Engineer: The site on the DUF7480 domain-containing protein from Mixta mixes greasy and polar groups across strands and loops. How does a binder cover the first without leaving the second buried and unpartnered?

Target: MNWIRLIYLTVSLVGLTACESSILDIYPANVITVGENVCVLIAAEENEFLNGIQIVEAGQEKEAWRKYFDYQTTKDPIRLYPDRCVPDFGYAWQTGKAYSFLTETFYRDKEKVGGRNFTATFTLYRVDGKLMATRI

Starting 94-residue minibinder: SLREQVLEKIEKIEEDLETLKEIRKELPDDEEIQLLADIMYVKLMPQKSILELLYNPKNPSLRSYRDVFARYYKVRREFFAFLALVKRRRKERQ

Predicted starting complex, target first:
Amino acid sequence: MNWIRLIYLTVSLVGLTACESSILDIYPANVITVGENVCVLIAAEENEFLNGIQIVEAGQEKEAWRKYFDYQTTKDPIRLYPDRCVPDFGYAWQTGKAYSFLTETFYRDKEKVGGRNFTATFTLYRVDGKLMATRI
Amino acid sequence: SLREQVLEKIEKIEEDLETLKEIRKELPDDEEIQLLADIMYVKLMPQKSILELLYNPKNPSLRSYRDVFARYYKVRREFFAFLALVKRRRKERQ
């Protein structure tokens, strides 16, 4: 009796967690600083390439800064790596501001289709002259 | 339809962003409100961008309505908490 009840309860809990799987389109990105540069990092996979980025600065009436490519026609797509910054194409960062960085990727792989989306939301500031970024 | 639901959610975020702009103008000297408004802006705007991509996809990225909608509701709950703070600050100024 007692061990049967314990097995029933544990099986029920395992069954519930097994049913929680879903397809994720949106993944977290990390942000660090390297000297005076803002560096967004994503857990890029093999044959994962950049489709575009969007950068939003907090403040009135500023639209997102965007850089996009055409994944179907781009001959030399930018490959992404887990240990390299996502390119920001010379975006002019300002300290004392909050930012959102959206990275959209695509695969060029026979077994993987589509792509992923990564977001980092952070503040950019200085402490004792050193550039710092903190996720929010 | 799911497409109609995406469009409705985009419109709701646009309304939220306009409300945010009004609050920033109403309470310009409240440093806490201004900081929190900046935080809400950078949370709402990317959510709007993601919904726009789901509504009119421009790339091969797979889109999960379930994941995108869950994130939408999470961000809006945070926005409503922010609005509750603003309501309290308005009463304190009366």

Analyst: Every structure and outcome here comes from computation, plausible but never measured. Initially, the binder's second helix lies across the target's strands, while the following loop and third helix meet target residues including L24, D25 and E104.

Engineer: Binder V42 rests against target A58, A98, Y99 and T121, and binder P60 against Y71, F106 and G114. Could you check whether V42D+P60I makes a stronger predicted partner?

Analyst: No, a far weaker one, with no reliable placement. Burying aspartate in a largely nonpolar patch is probably costly, though losing proline's rigidity could also matter.

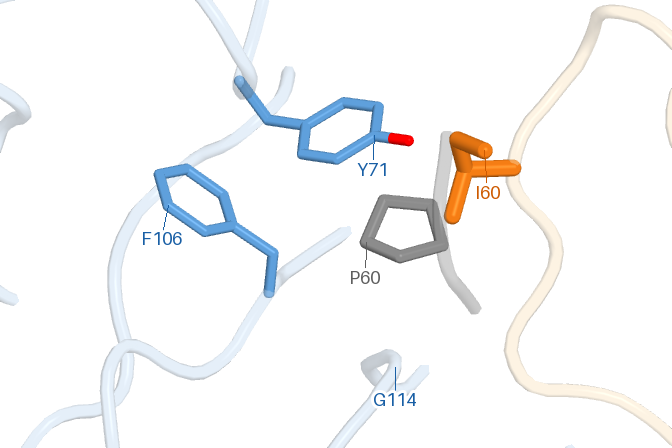
P60I overlaid on the parent's pose near Y71, F106 and G114, with the old side chain gray, the new orange and target residues blue. These views use one predicted model apiece and draw its polar contacts as dashes; only those that persist from model to model count as bonds in the text.

Engineer: Binder S61 hydrogen-bonds to target E104, and binder L62 grazes D25 and V113. True or false: S61A+L62K costs predicted binding.

Analyst: True. Alanine cannot make that bond, lysine finds only glancing contacts, and binder D67 loses its bond to the target's I26 backbone. Either mutation could be responsible.

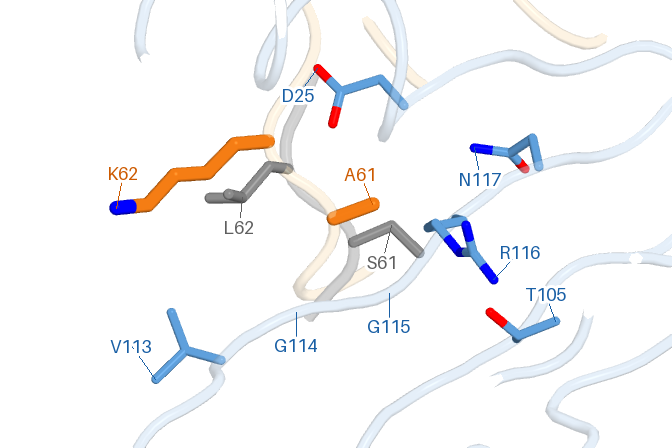
S61A+L62K near target D25, V113, G114 and G115.

Engineer: Binder K58 brushes target Y71, and binder V68 brushes I26. Is K58Q+V68P expected to enhance or reduce affinity?

Analyst: It is expected to reduce it greatly, and the docking becomes uncertain. Such light contacts explain little; I suspect proline disrupts the third helix.

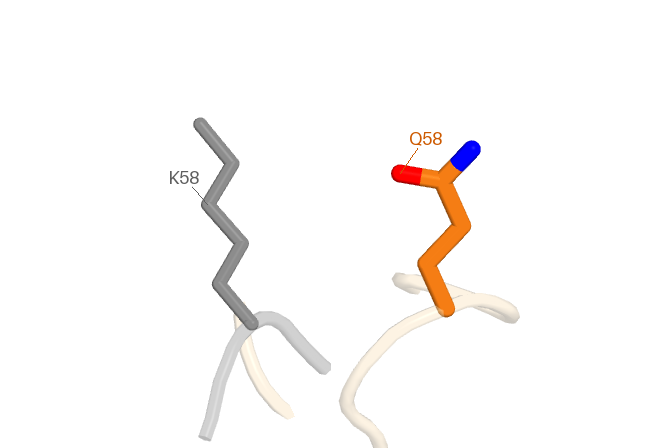
K58Q overlaid on the parent's pose, with no target residue close enough to draw.

Engineer: Binder S64 hydrogen-bonds through its backbone to target D25. Would S64T hurt the modelled grip?

Analyst: Yes, severely, leaving no trustworthy pose. Threonine keeps the hydroxyl, so its extra methyl may crowd a tight spot near the helix's start.

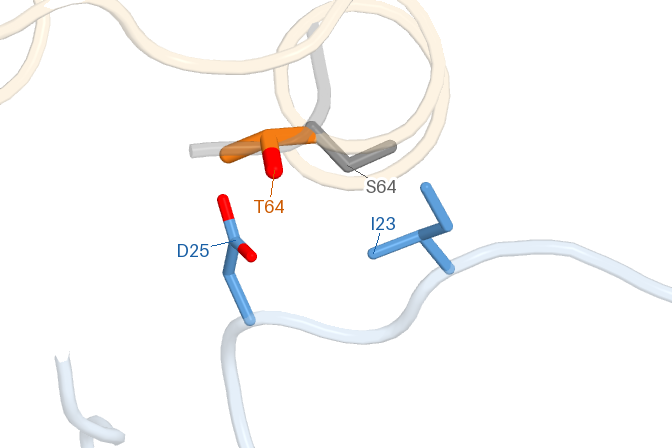
S64T overlaid on the parent's pose beside target I23 and D25.

Engineer: Binder S49 hydrogen-bonds to target Q54. Does S49T give a stronger predicted partner?

Analyst: Yes, and it becomes the parent. Threonine keeps the bond and adds packing against Q54 and L102. Here the methyl apparently has room and something to lean on.

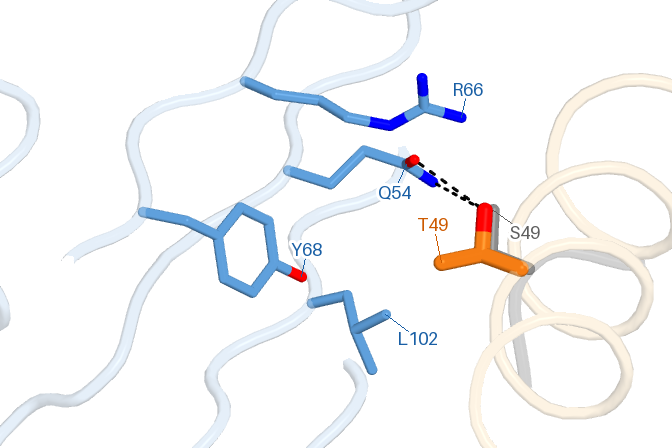
S49T among target Q54, R66, Y68 and L102.

Engineer: Binder L17 has no lasting target contact, and binder P46 sits against S100. True or false: L17V+P46L sacrifices predicted binding.

Analyst: False; it gains, and both mutations carry forward. L46 reaches target S100 and T119, while V17 stays uninvolved. The binder shifts: its L53 and L54 meet target L24, and its N59 pairs backbones with S22, although contacts with L102 and Y71 go. Replacing a proline inside the helix plausibly helps, but neither mutation is tested alone.

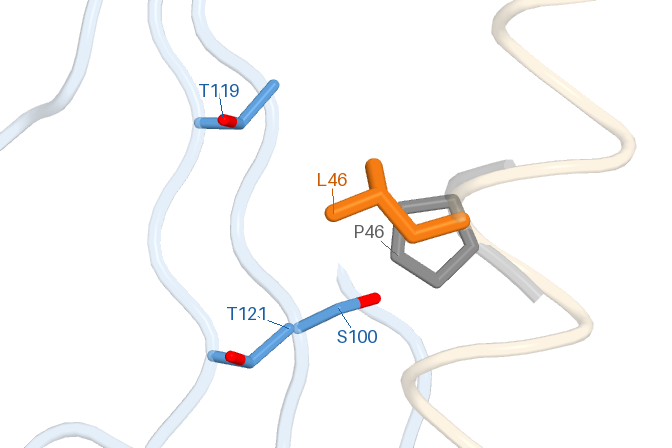
P46L near target S100, T119 and T121, with the old binder overlaid on the new pose.

Engineer: Binder I50 touches target I26, and binder S61 now bonds to the S22 backbone. Is I50L+S61A expected to raise or lower affinity?

Analyst: Neither, so the parent stays. L50 still touches I26, and A61 moves to target G115 and R116. The shifted pose trades L24 and V56 contacts for E104 and Y71, perhaps an even exchange.

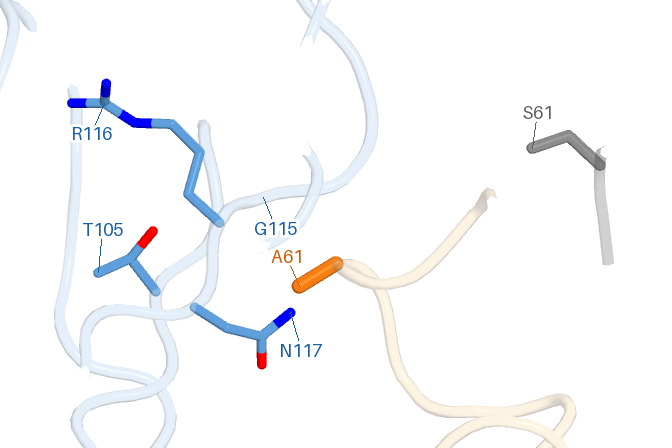
S61A near target G115, R116 and N117, with the old binder overlaid on the new pose.

Engineer: Binder Y41 covers target V56 and A58 and bonds to the Q60 backbone. Would Y41W+S61G, which also replaces that S22-bonding serine, hurt the modelled grip?

Analyst: No, it should hold steady. W41 lies against target A58, G59 and E61, while G61 makes only faint contact. The pose shifts again, and new bonds to target N51 and E104 may offset losses at S22 and L24.

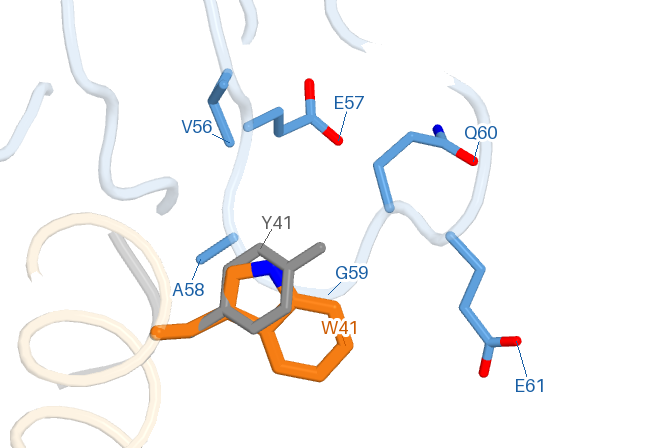
Y41W beside target A58, G59 and E61.

Engineer: Binder L53 rests on target L24, and binder P57 skims S22. Could you check whether L53K+P57M makes a stronger predicted partner?

Analyst: It does, and becomes the parent. K53 keeps the L24 contact, forms a salt bridge with target E104 and hydrogen-bonds to N117. M57 spreads over S22, I23 and L24. Lysine's greasy stem and charged tip seem suited to this mixed surface, though the credit cannot be divided.

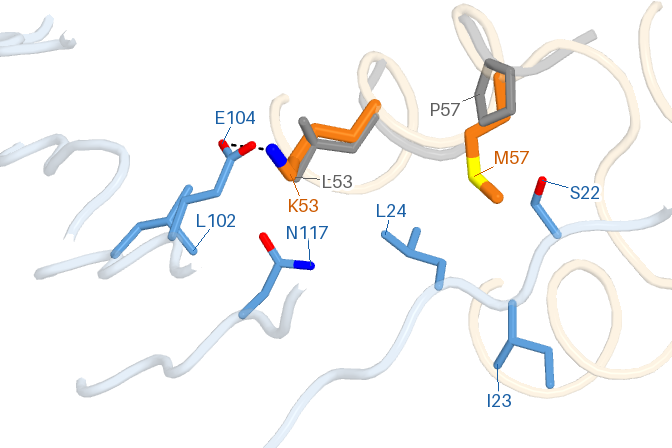
L53K+P57M near target S22, I23, L24, E104 and N117, with the old binder overlaid on the new pose.

Engineer: Binder E52 makes no regular contact, while binder S64 now bonds to the target's S22 and L24 backbone. True or false: E52D+S64E costs predicted binding.

Analyst: True, binding is predicted to fall. D52 remains unengaged, E64 keeps only the L24 bond, and the binder's loop loses contacts with target E20, S21 and S22. Together with S64T, this suggests position 64 needs a small residue, although E52D may contribute.

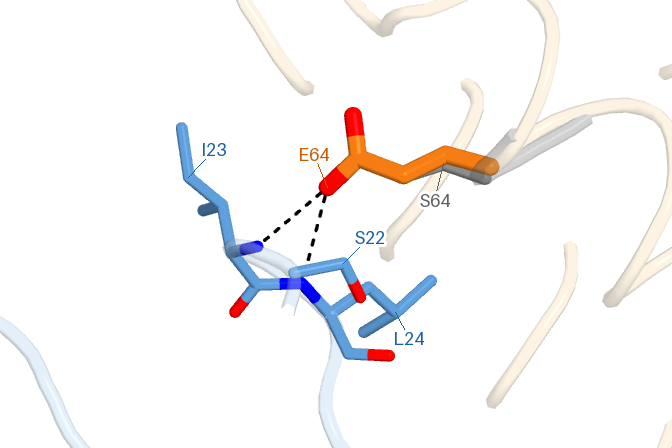
S64E beside target S22, I23 and L24, with the old binder overlaid on the new pose.

Engineer: Binder R24, in the first helix, grazes target Q60. Is R24Y expected to enhance or reduce affinity?

Analyst: It is expected to do neither. Tyrosine settles against Q60, and binder K21 gains a backbone bond to that residue. These contacts may be too peripheral to matter, and the parent stays.

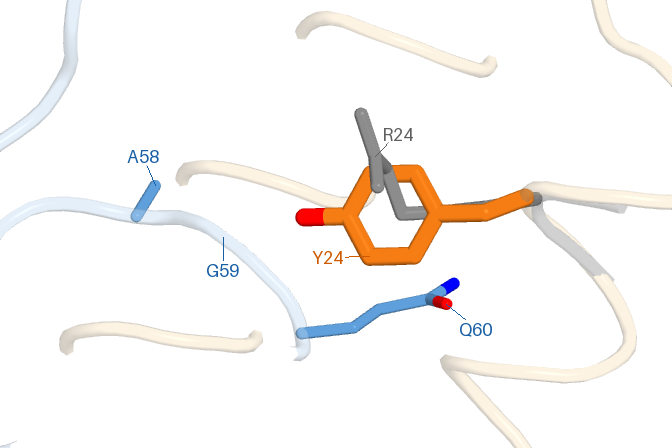
R24Y beside target A58, G59 and Q60.

Engineer: Binder L54 leans on target L24. Would L54M loosen the modelled grip?

Analyst: No, it should be about the same. Methionine keeps that contact, although binder K53 leaves L24 and binder S64 loses its S22 bond. Either greasy side chain seems adequate.

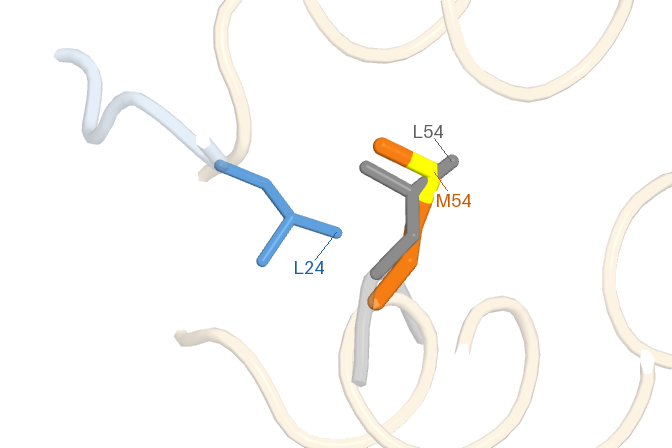
L54M against target L24.

Engineer: Binder K48 has no persistent target contact. Does K48I give a stronger predicted partner?

Analyst: No, an equivalent one. Isoleucine finds no lasting contact either, so the added hydrophobic surface presumably has nothing to bury against.

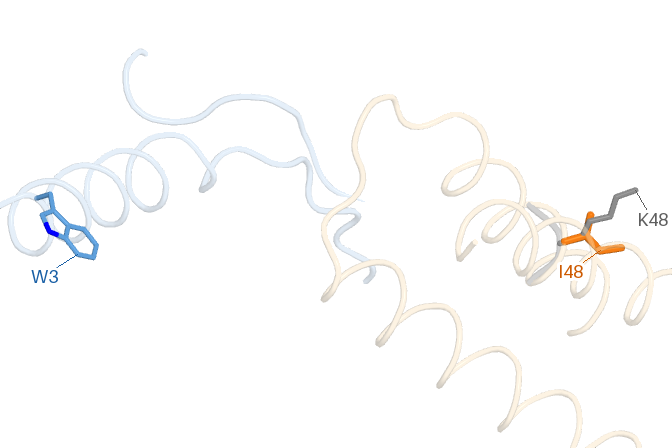
K48I with target W3.

Engineer: Binder T49 bonds to and presses against target Q54, while binder M57 covers S22, I23 and L24. True or false: T49S+M57L costs predicted binding.

Analyst: False; it is retained. S49 keeps only the bond, and L57 misses I23. Elsewhere, bonds to the target come and go, and binder K53 loses N117 but meets L102. Those exchanges may compensate, or threonine's methyl may matter less in this pose.

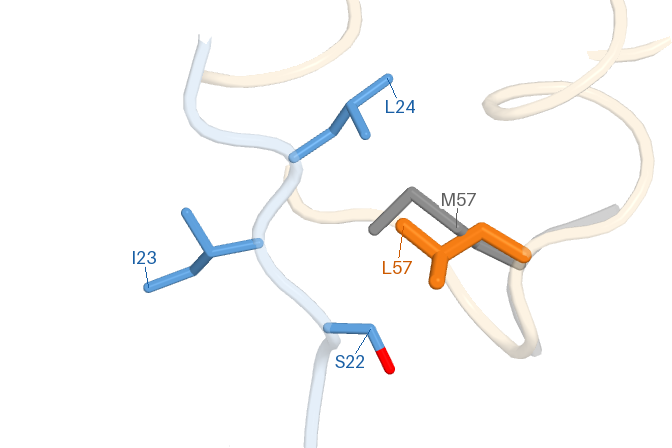
M57L beside target S22, I23 and L24.

Engineer: Binder M40 does not regularly touch the target, and binder S61 still bonds twice to S22. Is M40N+S61A expected to raise or lower affinity?

Analyst: Neither. N40 stays uninvolved, and A61 keeps the backbone-to-backbone bond. Binder S64 loses its S22 bond, while binder R63 meets target I23. The hydroxyl at 61 looks dispensable with this parent.

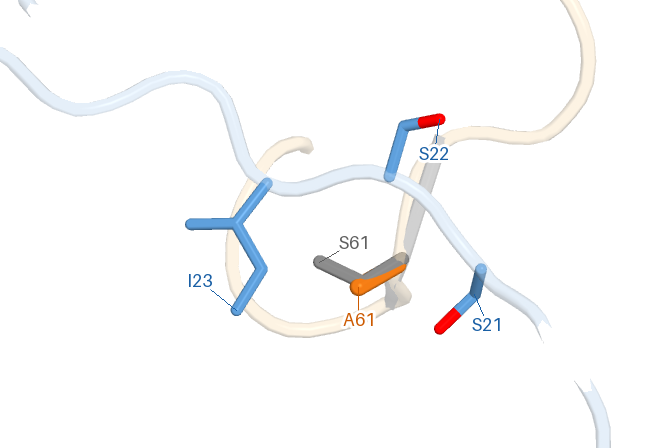
S61A beside target S21, S22 and I23.

Engineer: Binder K48 and Y55 both lack sustained target contacts. Would K48T+Y55V hurt the modelled grip?

Analyst: No, it should hold. Neither replacement engages the target, which probably explains the tolerance. Binder K53 still touches target N117, though without the hydrogen bond.

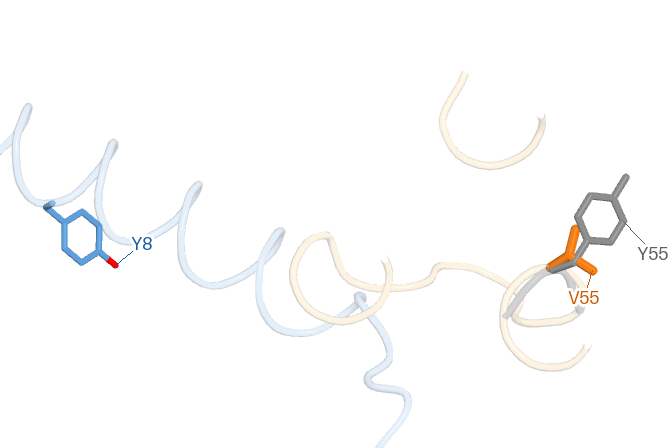
Y55V with target Y8.

Engineer: Which design comes out best overall?

Analyst: The one carrying L17V+P46L+S49T+L53K+P57M. It is predicted to bind far better than the start, with a confidently modelled interface.

Final sequence: SLREQVLEKIEKIEEDVETLKEIRKELPDDEEIQLLADIMYVKLMLQKTILEKLYNMKNPSLRSYRDVFARYYKVRREFFAFLALVKRRRKERQ

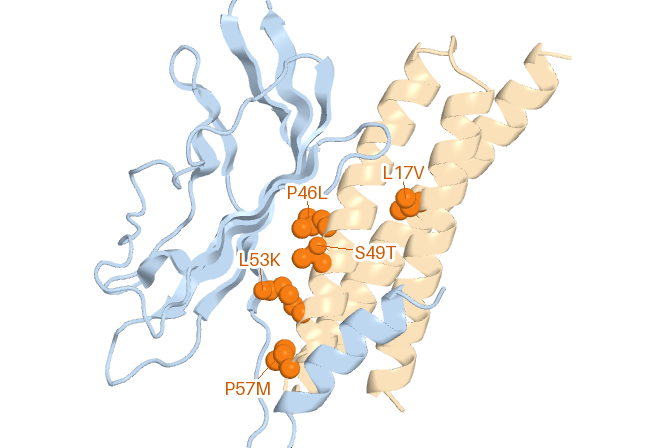
The final complex, with the target pale blue, the binder pale orange and side chains changed from the start as orange spheres.

Engineer: So what does this target want from a binder?

Analyst: The predictions favor a mostly nonpolar face on the second helix: an aromatic at 41 near target A58, valine at 42 against A58, A98 and Y99, leucine at 46 over S100 and T119, and greasy residues at 50 and 54 for I26 and L24. Among these, they favor a small hydroxyl residue at 49 for target Q54 and lysine at 53 for E104.

The target's stretch from E20 to L24 is best met by methionine or leucine at binder position 57, hydrogen bonds from 59 and 61, and serine at 64. The predictions argue against enlarging 64 and, less certainly because those mutations come in pairs, against charge at 42 or proline within the contacting helices. Changes at 24, 40, 48 and 55 bring no predicted gain.